# Fitting a helical minibinder to IF-3

How does a binder bury nonpolar surface when charged groups lie all around it? This site on bacterial translation initiation factor IF-3 poses that problem, mixing aliphatic side chains with arginines, lysines and glutamates across helices, strands and loops.

Target sequence: MIRIPRVMVVDEDGEQLGILDTTEALAIAEEKGLDLVEVAPAARPPVCKIMDYGKFKYEQAKKAKKAKQASHTVKVKTIQFRPKTDDHDYDFKKKHIVTFLQAGNKVKIVMRFRGREISHVDLALEFLRHLVVEIQEYGAPESEPQREGRLITFVVAPKRTVQPG

Starting binder, a two-helix design of 90 residues: NNEEEKERLAMALFFVEVQIEIYQNQLKKLAKQLAEAQRELKKLPPGSPEARELEEIIEELEQQLEEVTEKLQEMEEREAILEEAARALQ

A model of the two together, with the target as the first chain:
């Protein structure tokens, strides 16, 4: 439930309606037969979107349940990178990731930041995207990356069925 | 605060955009396999055992294509929401 008096509102078509009183935003959503949903709740003002909440809530619950169930059945190996990992070290670690995935293991990818490197999360995510796309034949991320202090982490799950190709 | 939320949105967008690319690649592969199977089916006598086997393969490919299309649409809808939220924080 939204308790903040003013919110930034995006309508169902993706158009920004601007900063509105929460009561006014709720009335707009009700008129359309939709809900007012916080999509960036930690922002000030919070960002809300007019959309079908039942569909949104169902999809979020489904993802949380699926991720939890998957973690009970496999071994997890950990591979760590730095933002400035050179090409040789990158290739070495990538080969290990592929080997682990081919053996049926999940791989926890850890990006470790030191010093001022933490101000370049966008560059680290670009690096990790490149890695994940290159290994997509062997596995895929099972969830969003999480920030854990000076670490960004996520888990890559192996594919169950791999076609030659 | 807004900087923390921008970072959270960036991490969510990373996941969604990667999933979209993976699903798009899967769709391309399935569409190619389906088109090839359909062309082979046209070369076979209707109702032959070979045609029936190939029809079963086509049905499976169509089901997989539908499932991946649905997953792609879900990710694209989520990407739009996240991008809208990110623009609103600027």
């Amino acid at each position: 439930m939204i308790r903040i008096p003013r919110v930034m509102v995006v309508d169902e078509d993706g158009e920004q309606l601007g900063i509105l009183d929460t009561t006014e935003a709720l009335a707009i959503a009700e008129e359309k037969g939709l809900d007012l949903v916080e999509v960036a709740p930690a922002a000030r003002p919070p960002v809300c979107k007019i959309m079908d909440y039942g569909k949104f809530k169902y999809e979020q619950a489904k993802k949380a349940k699926k991720a939890k169930q998957a973690s009970h059945t496999v071994k997890v190996k950990t591979i760590q990178f730095r933002p400035k990992t050179d090409d040789h070290d990158y290739d070495f670690k990538k080969k290990h990731i592929v080997t682990f995935l081919q053996a049926g293991n999940k791989v926890k990818i850890v990006m470790r930041f030191r010093g001022r490197e933490i101000s370049h999360v966008d560059l680290a995510l670009e690096f990790l995207r490149h890695l994940v796309v290159e290994i997509q034949e062997y596995g895929a991320p099972e969830s969003e990356p999480q920030r854990e202090g000076r670490l960004i982490t996520f888990v890559v799950a192996p594919k169950r069925t791999v076609q030659p190709g | 605060n807004n900087e923390e939320e921008k970072e959270r949105l960036a991490m969510a967008l990373f996941f969604v955009e990667v999933q979209i690319e993976i699903y798009q690649n899967q769709l391309k592969k399935l569409a190619k396999q389906l088109a090839e199977a359909q062309r082979e089916l046209k070369k076979l006598p209707p109702g032959s055992p070979e045609a029936r086997e190939l029809e079963e393969i086509i049905e499976e490919l169509e089901q997989q294509l539908e499932e991946v299309t649905e997953k792609l649409q879900e990710m694209e809808e989520r990407e739009a929401i996240l991008e809208e939220a990110a623009r609103a924080l600027q």

All structures and binding changes here come from computational prediction, not from experiment. Each trial edits the baseline, the best design so far, and is compared with it.

## Trial 1: F14W

F14W is expected to enhance affinity and becomes the baseline. Binder Phe14, in the first helix, sits among target Leu125, Leu128, Arg129, Pro145 and Phe154. Tryptophan keeps these neighbours, reaches Val132 and Pro141, and hydrogen-bonds to the Leu125 backbone. Its larger ring probably fills the pocket better, while adding an NH donor that phenylalanine lacks.

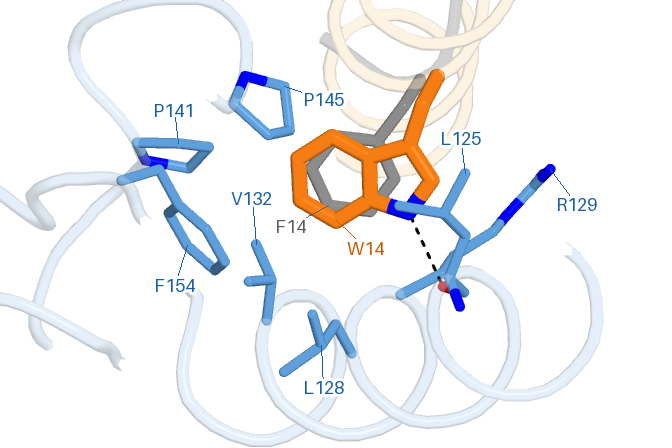
F14W, old side chain in gray and new in orange, with target residues including Leu125, Val132 and Phe154 in blue. Dashes in these pictures mark polar contacts in a single prediction; the discussion ignores those that don't recur across predictions.

## Trial 2: E7A, Q19R, I22V

With E7A, Q19R and I22V, the modelled interaction gets weaker. Alanine forfeits binder Glu7's salt bridge to target Arg147, while Val22 still meets target Gln136. Arg19 gains a hydrogen bond to the target's Pro141 backbone, apparently too little to compensate.

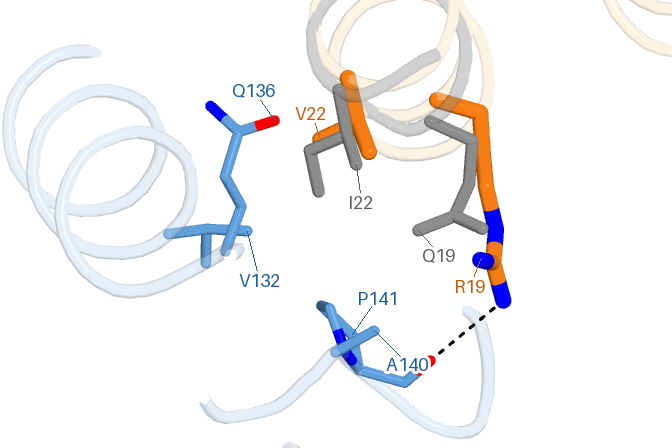
I22V and Q19R beside target Gln136, Ala140 and Pro141.

## Trial 3: F15P, Q19S, E74R

The variant carrying F15P, Q19S and E74R ranks lower. Binder Phe15 lies along the target from Pro141 to Glu144; proline retains only Glu144, and the pose shifts. Ser19 makes no steady contact, and Arg74 gives up a salt bridge to target Lys62. Proline may also distort the first helix.

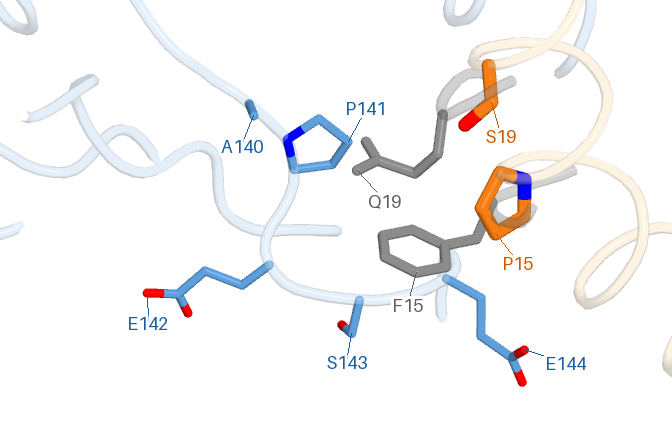
F15P and Q19S near target Ala140 through Glu144.

## Trial 4: F15Y

F15Y leaves predicted affinity about the same, so Phe15 stays. Tyrosine covers the same target stretch, Pro141 to Glu144, suggesting that the ring does the work and the hydroxyl adds little.

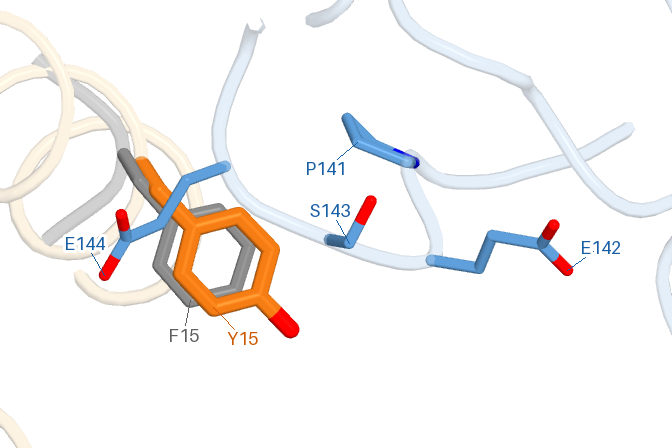
F15Y against target Pro141 through Glu144.

## Trial 5: R87K

R87K ranks level with the baseline and is not kept. Near the end of the binder's second helix, either positive side chain only grazes target Gln16.

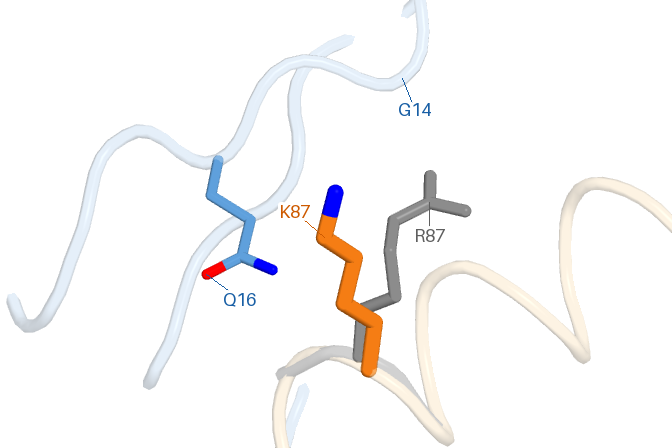
R87K near target Gly14 and Gln16.

## Trial 6: F15Q, R78T, E84D

Together, F15Q, R78T and E84D are expected to reduce affinity sharply. Gln15 loses target Pro141 and Glu142 and, like Thr78, meets target Tyr58. Asp84 keeps the salt bridge to target Lys49 but no longer reaches Gly14. Losing the ring at 15 plausibly outweighs removing Arg78's repulsion with target Lys63, though the edits are not separated.

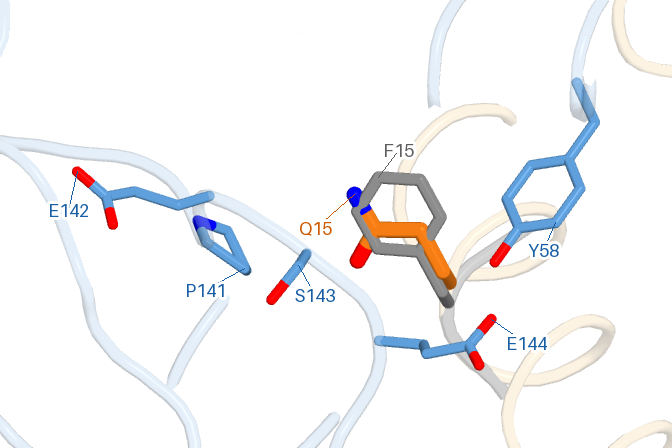
F15Q with target Tyr58 and Pro141 through Glu144.

## Trial 7: M11L, I57Y, Q64Y

The modelled interaction gets stronger with M11L, I57Y and Q64Y, and all three enter the baseline. Leu11 keeps methionine's contacts with target Leu125 and Pro145 but loses Ile152. In the second helix, Tyr64 reaches target Val162, which glutamine did not, while position 57 remains without a steady partner. The new nonpolar contact with the target's C-terminal tail is one possible source of the gain.

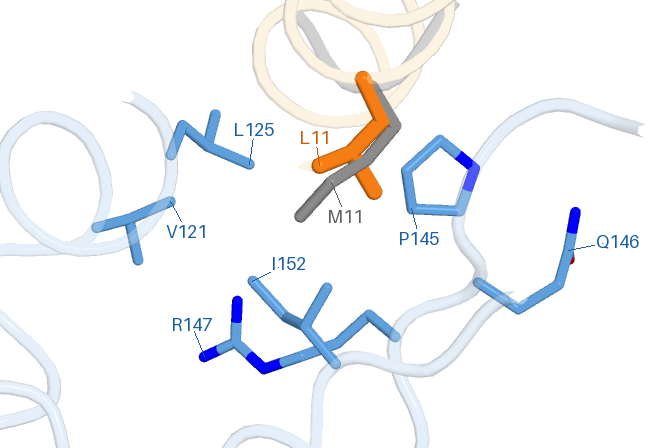
M11L among target Leu125, Pro145 and Ile152.

## Trial 8: E5W, F15L, E17D

E5W, F15L and E17D rank far lower. The pose shifts, and Trp5 meets target Arg44 instead of Ala40, Ala42 and Ala43. Leu15 loses target Glu142. Asp17, one carbon shorter than glutamate, no longer forms the salt bridge to target Arg129. Any of these could contribute.

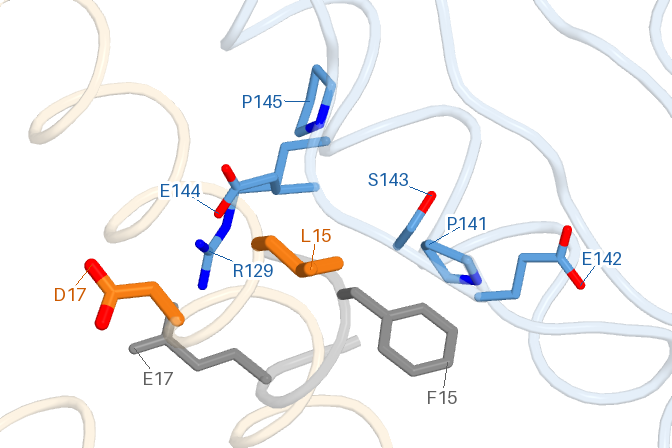
F15L and E17D with target Arg129 and Pro141 through Pro145.

## Trial 9: N25F, K29Q

N25F with K29Q is expected to enhance affinity, giving a new baseline. Phe25 trades asparagine's hydrogen bond to target Gln136 for contact with both Gln136 and Glu137, although Gln29 drops a salt bridge to Glu137. Elsewhere, binder Ile22 gains target Ala140, and binder Tyr57 and Leu61 gain target Val162. Polar side chains have nonpolar stems, and covering these may be worth more than exposed polar bonds.

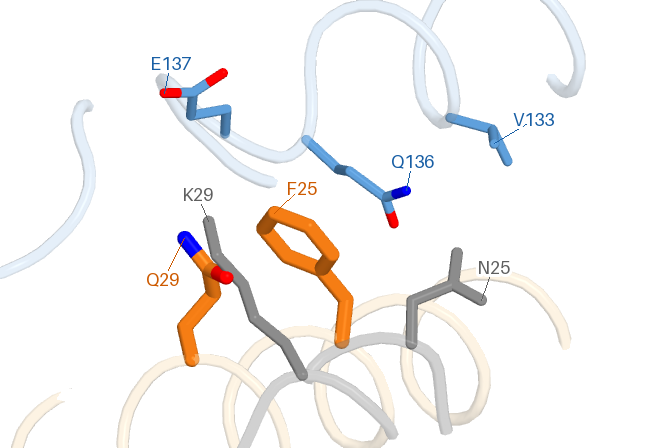
N25F and K29Q beside target Val133, Gln136 and Glu137.

## Trial 10: F15Y

On this baseline, F15Y makes no appreciable difference to the modelled interaction. Both rings again span target Pro141 to Glu144, and phenylalanine is retained.

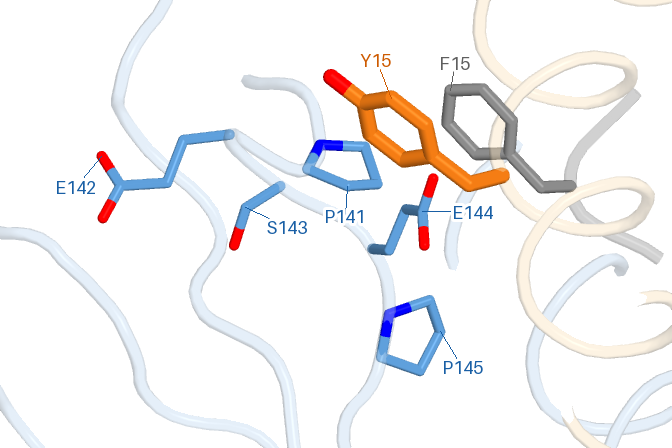
F15Y alongside target Pro141 through Pro145.

## Trial 11: E36A, E53A

E36A and E53A leave the ranking essentially unchanged and are not adopted. Neither binder position, one in each helix, touches the target steadily before or after, which probably explains why their charges are dispensable.

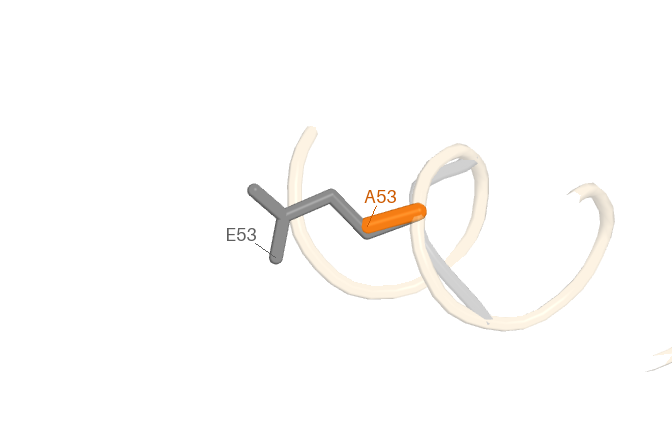
E53A, with the old binder laid onto the new pose and no target residue close enough to draw.

## Trial 12: F25R, Y57W

With F25R and Y57W, the modelled interaction gets much weaker. Arg25 leaves target Gln136 and Glu137 for Val133, forming no salt bridge despite the nearby acid. Trp57 keeps tyrosine's contacts with target Val162, Gln163 and Pro164. That makes position 25 the likelier cause, although binder Leu61 and Tyr64 also lose tail contacts.

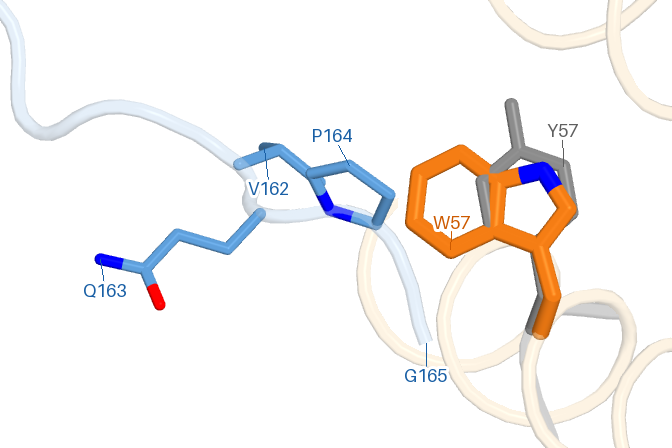
Y57W by target Val162 through Gly165, with the old binder laid onto the new pose.

## Trial 13: F15Y, A31S, E84A

F15Y, A31S and E84A rank about even with the baseline, which stands. Tyr15 preserves the contacts with target Pro141 to Glu144. Binder positions 31 and 84 have no steady partner in either model, so Glu84's earlier salt bridge seems inessential.

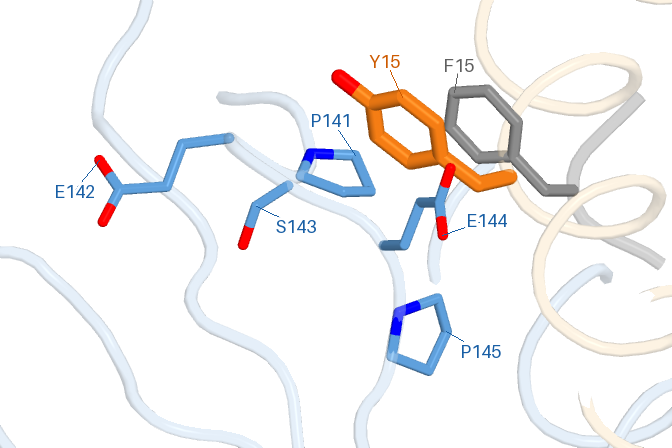
F15Y next to target Pro141 through Pro145.

## Trial 14: V18Q, E21H

V18Q and E21H are expected to reduce affinity. Binder Val18 fits between target Arg129, Val132 and Pro141; glutamine loses Pro141 and brings an amide into largely nonpolar surroundings. His21 hydrogen-bonds to target Gln136 but gives up Val133 and the salt bridge to Arg129. Binder Glu17 loses its bridge to Arg129 too.

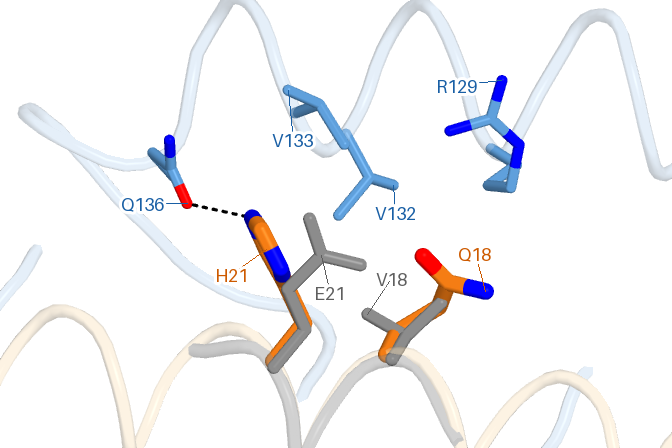
V18Q and E21H with target Arg129, Val132, Val133 and Gln136, the old binder laid onto the new pose.

## Trial 15: I22T, F25A

The pair I22T and F25A ranks much lower. Binder Ile22 rests against target Ala140, and Phe25 against Gln136 and Glu137; their smaller replacements merely brush Gln136. This part of the first helix appears to need nonpolar bulk to reach the target.

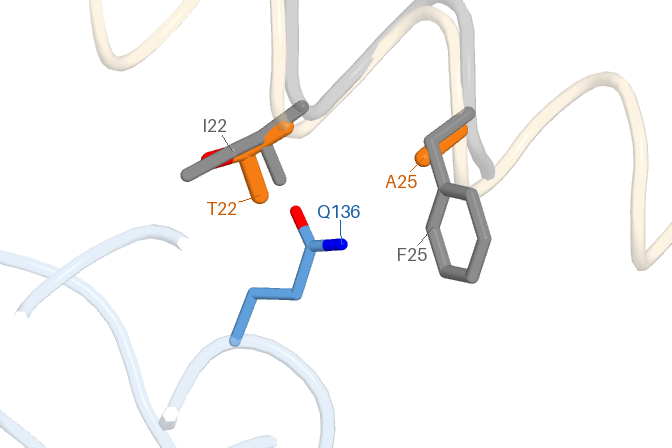
I22T and F25A near target Gln136, with the old binder laid onto the new pose.

## Trial 16: A10M, A12M, F15R

A10M, A12M and F15R are expected to reduce affinity greatly. The variant cannot be placed reliably, so its contacts offer no explanation. In the baseline, binder Ala10 and Ala12 lie just within reach of target Leu125 and Glu144, respectively. Crowding there and the loss of the Phe15 ring are both possible causes.

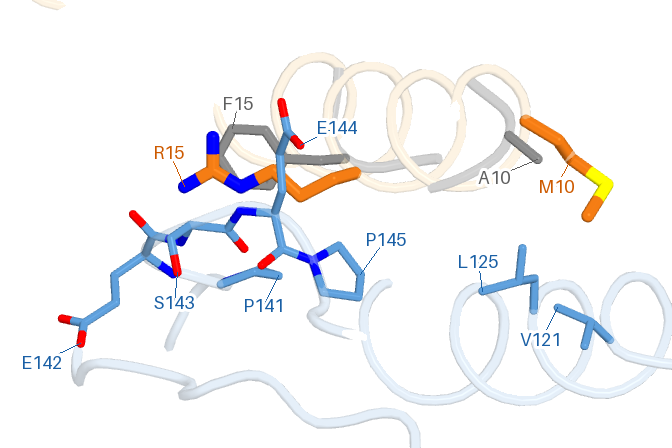
F15R and A10M near target Leu125 and Pro141 through Pro145, with the variant laid onto the earlier design's pose.

## Trial 17: Q19M, E21H, K28R

With Q19M, E21H and K28R, the modelled interaction gets stronger, and all three are kept. Met19 settles against target Ala140 and Pro141, which glutamine only skimmed, plausibly extending the nonpolar interface. His21 hydrogen-bonds to target Gln136 and this time retains Val133, though binder positions 17 and 21 again lose their salt bridges to Arg129. Position 28 stays clear of the target. Because E21H appears in both outcomes, V18Q becomes the likelier liability in trial 14.

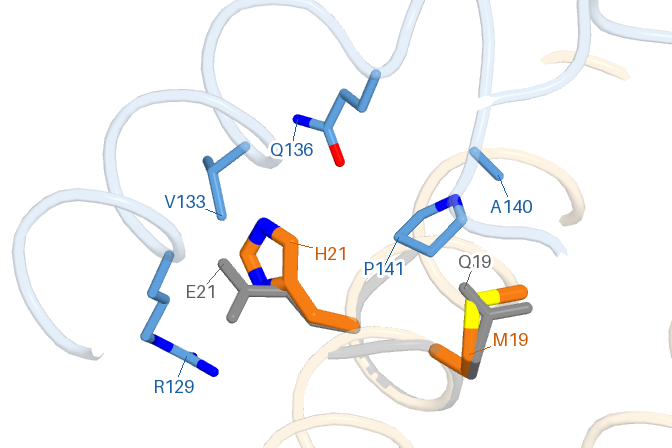
E21H and Q19M with target Val133, Gln136, Ala140 and Pro141, the old binder laid onto the new pose.

## The resulting design

The best design comes from trial 17. It carries M11L, F14W, Q19M, E21H, N25F, K28R, K29Q, I57Y and Q64Y, ranks far above the start, and has a confidently predicted interface.

Final sequence: NNEEEKERLALALWFVEVMIHIYQFQLRQLAKQLAEAQRELKKLPPGSPEARELEEYIEELEQYLEEVTEKLQEMEEREAILEEAARALQ

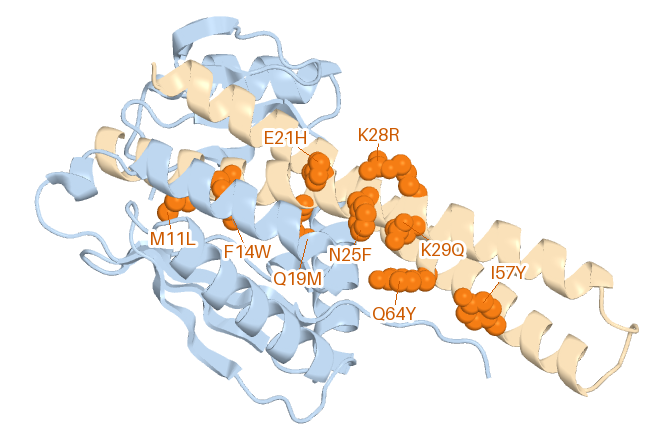
The final complex, target in pale blue and binder in pale orange, with side chains that differ from the start as orange spheres.

## What this target wants

The predictions favor a first helix with a broad nonpolar face. Binder Trp14, in the pocket around target Leu125 and Phe154, is the only gain isolated by a single edit. Position 15 suits phenylalanine or tyrosine along target Pro141 to Glu144. Grouped edits support Val18, Met19 and Ile22 around target Val132, Ala140 and Pro141, and Phe25 over Gln136 and Glu137. On the second helix, they support Tyr57 and Tyr64 against the target's tail.

Salt bridges look more negotiable. Those to target Arg129 and Glu137 vanish in designs that rank higher, although binder Glu7's bridge to target Arg147 seems worth keeping. The predictions caution against losing the ring at binder position 15 or 25 and against polar replacements at 18 or 22. Every such variant ranks lower, though always with other edits present.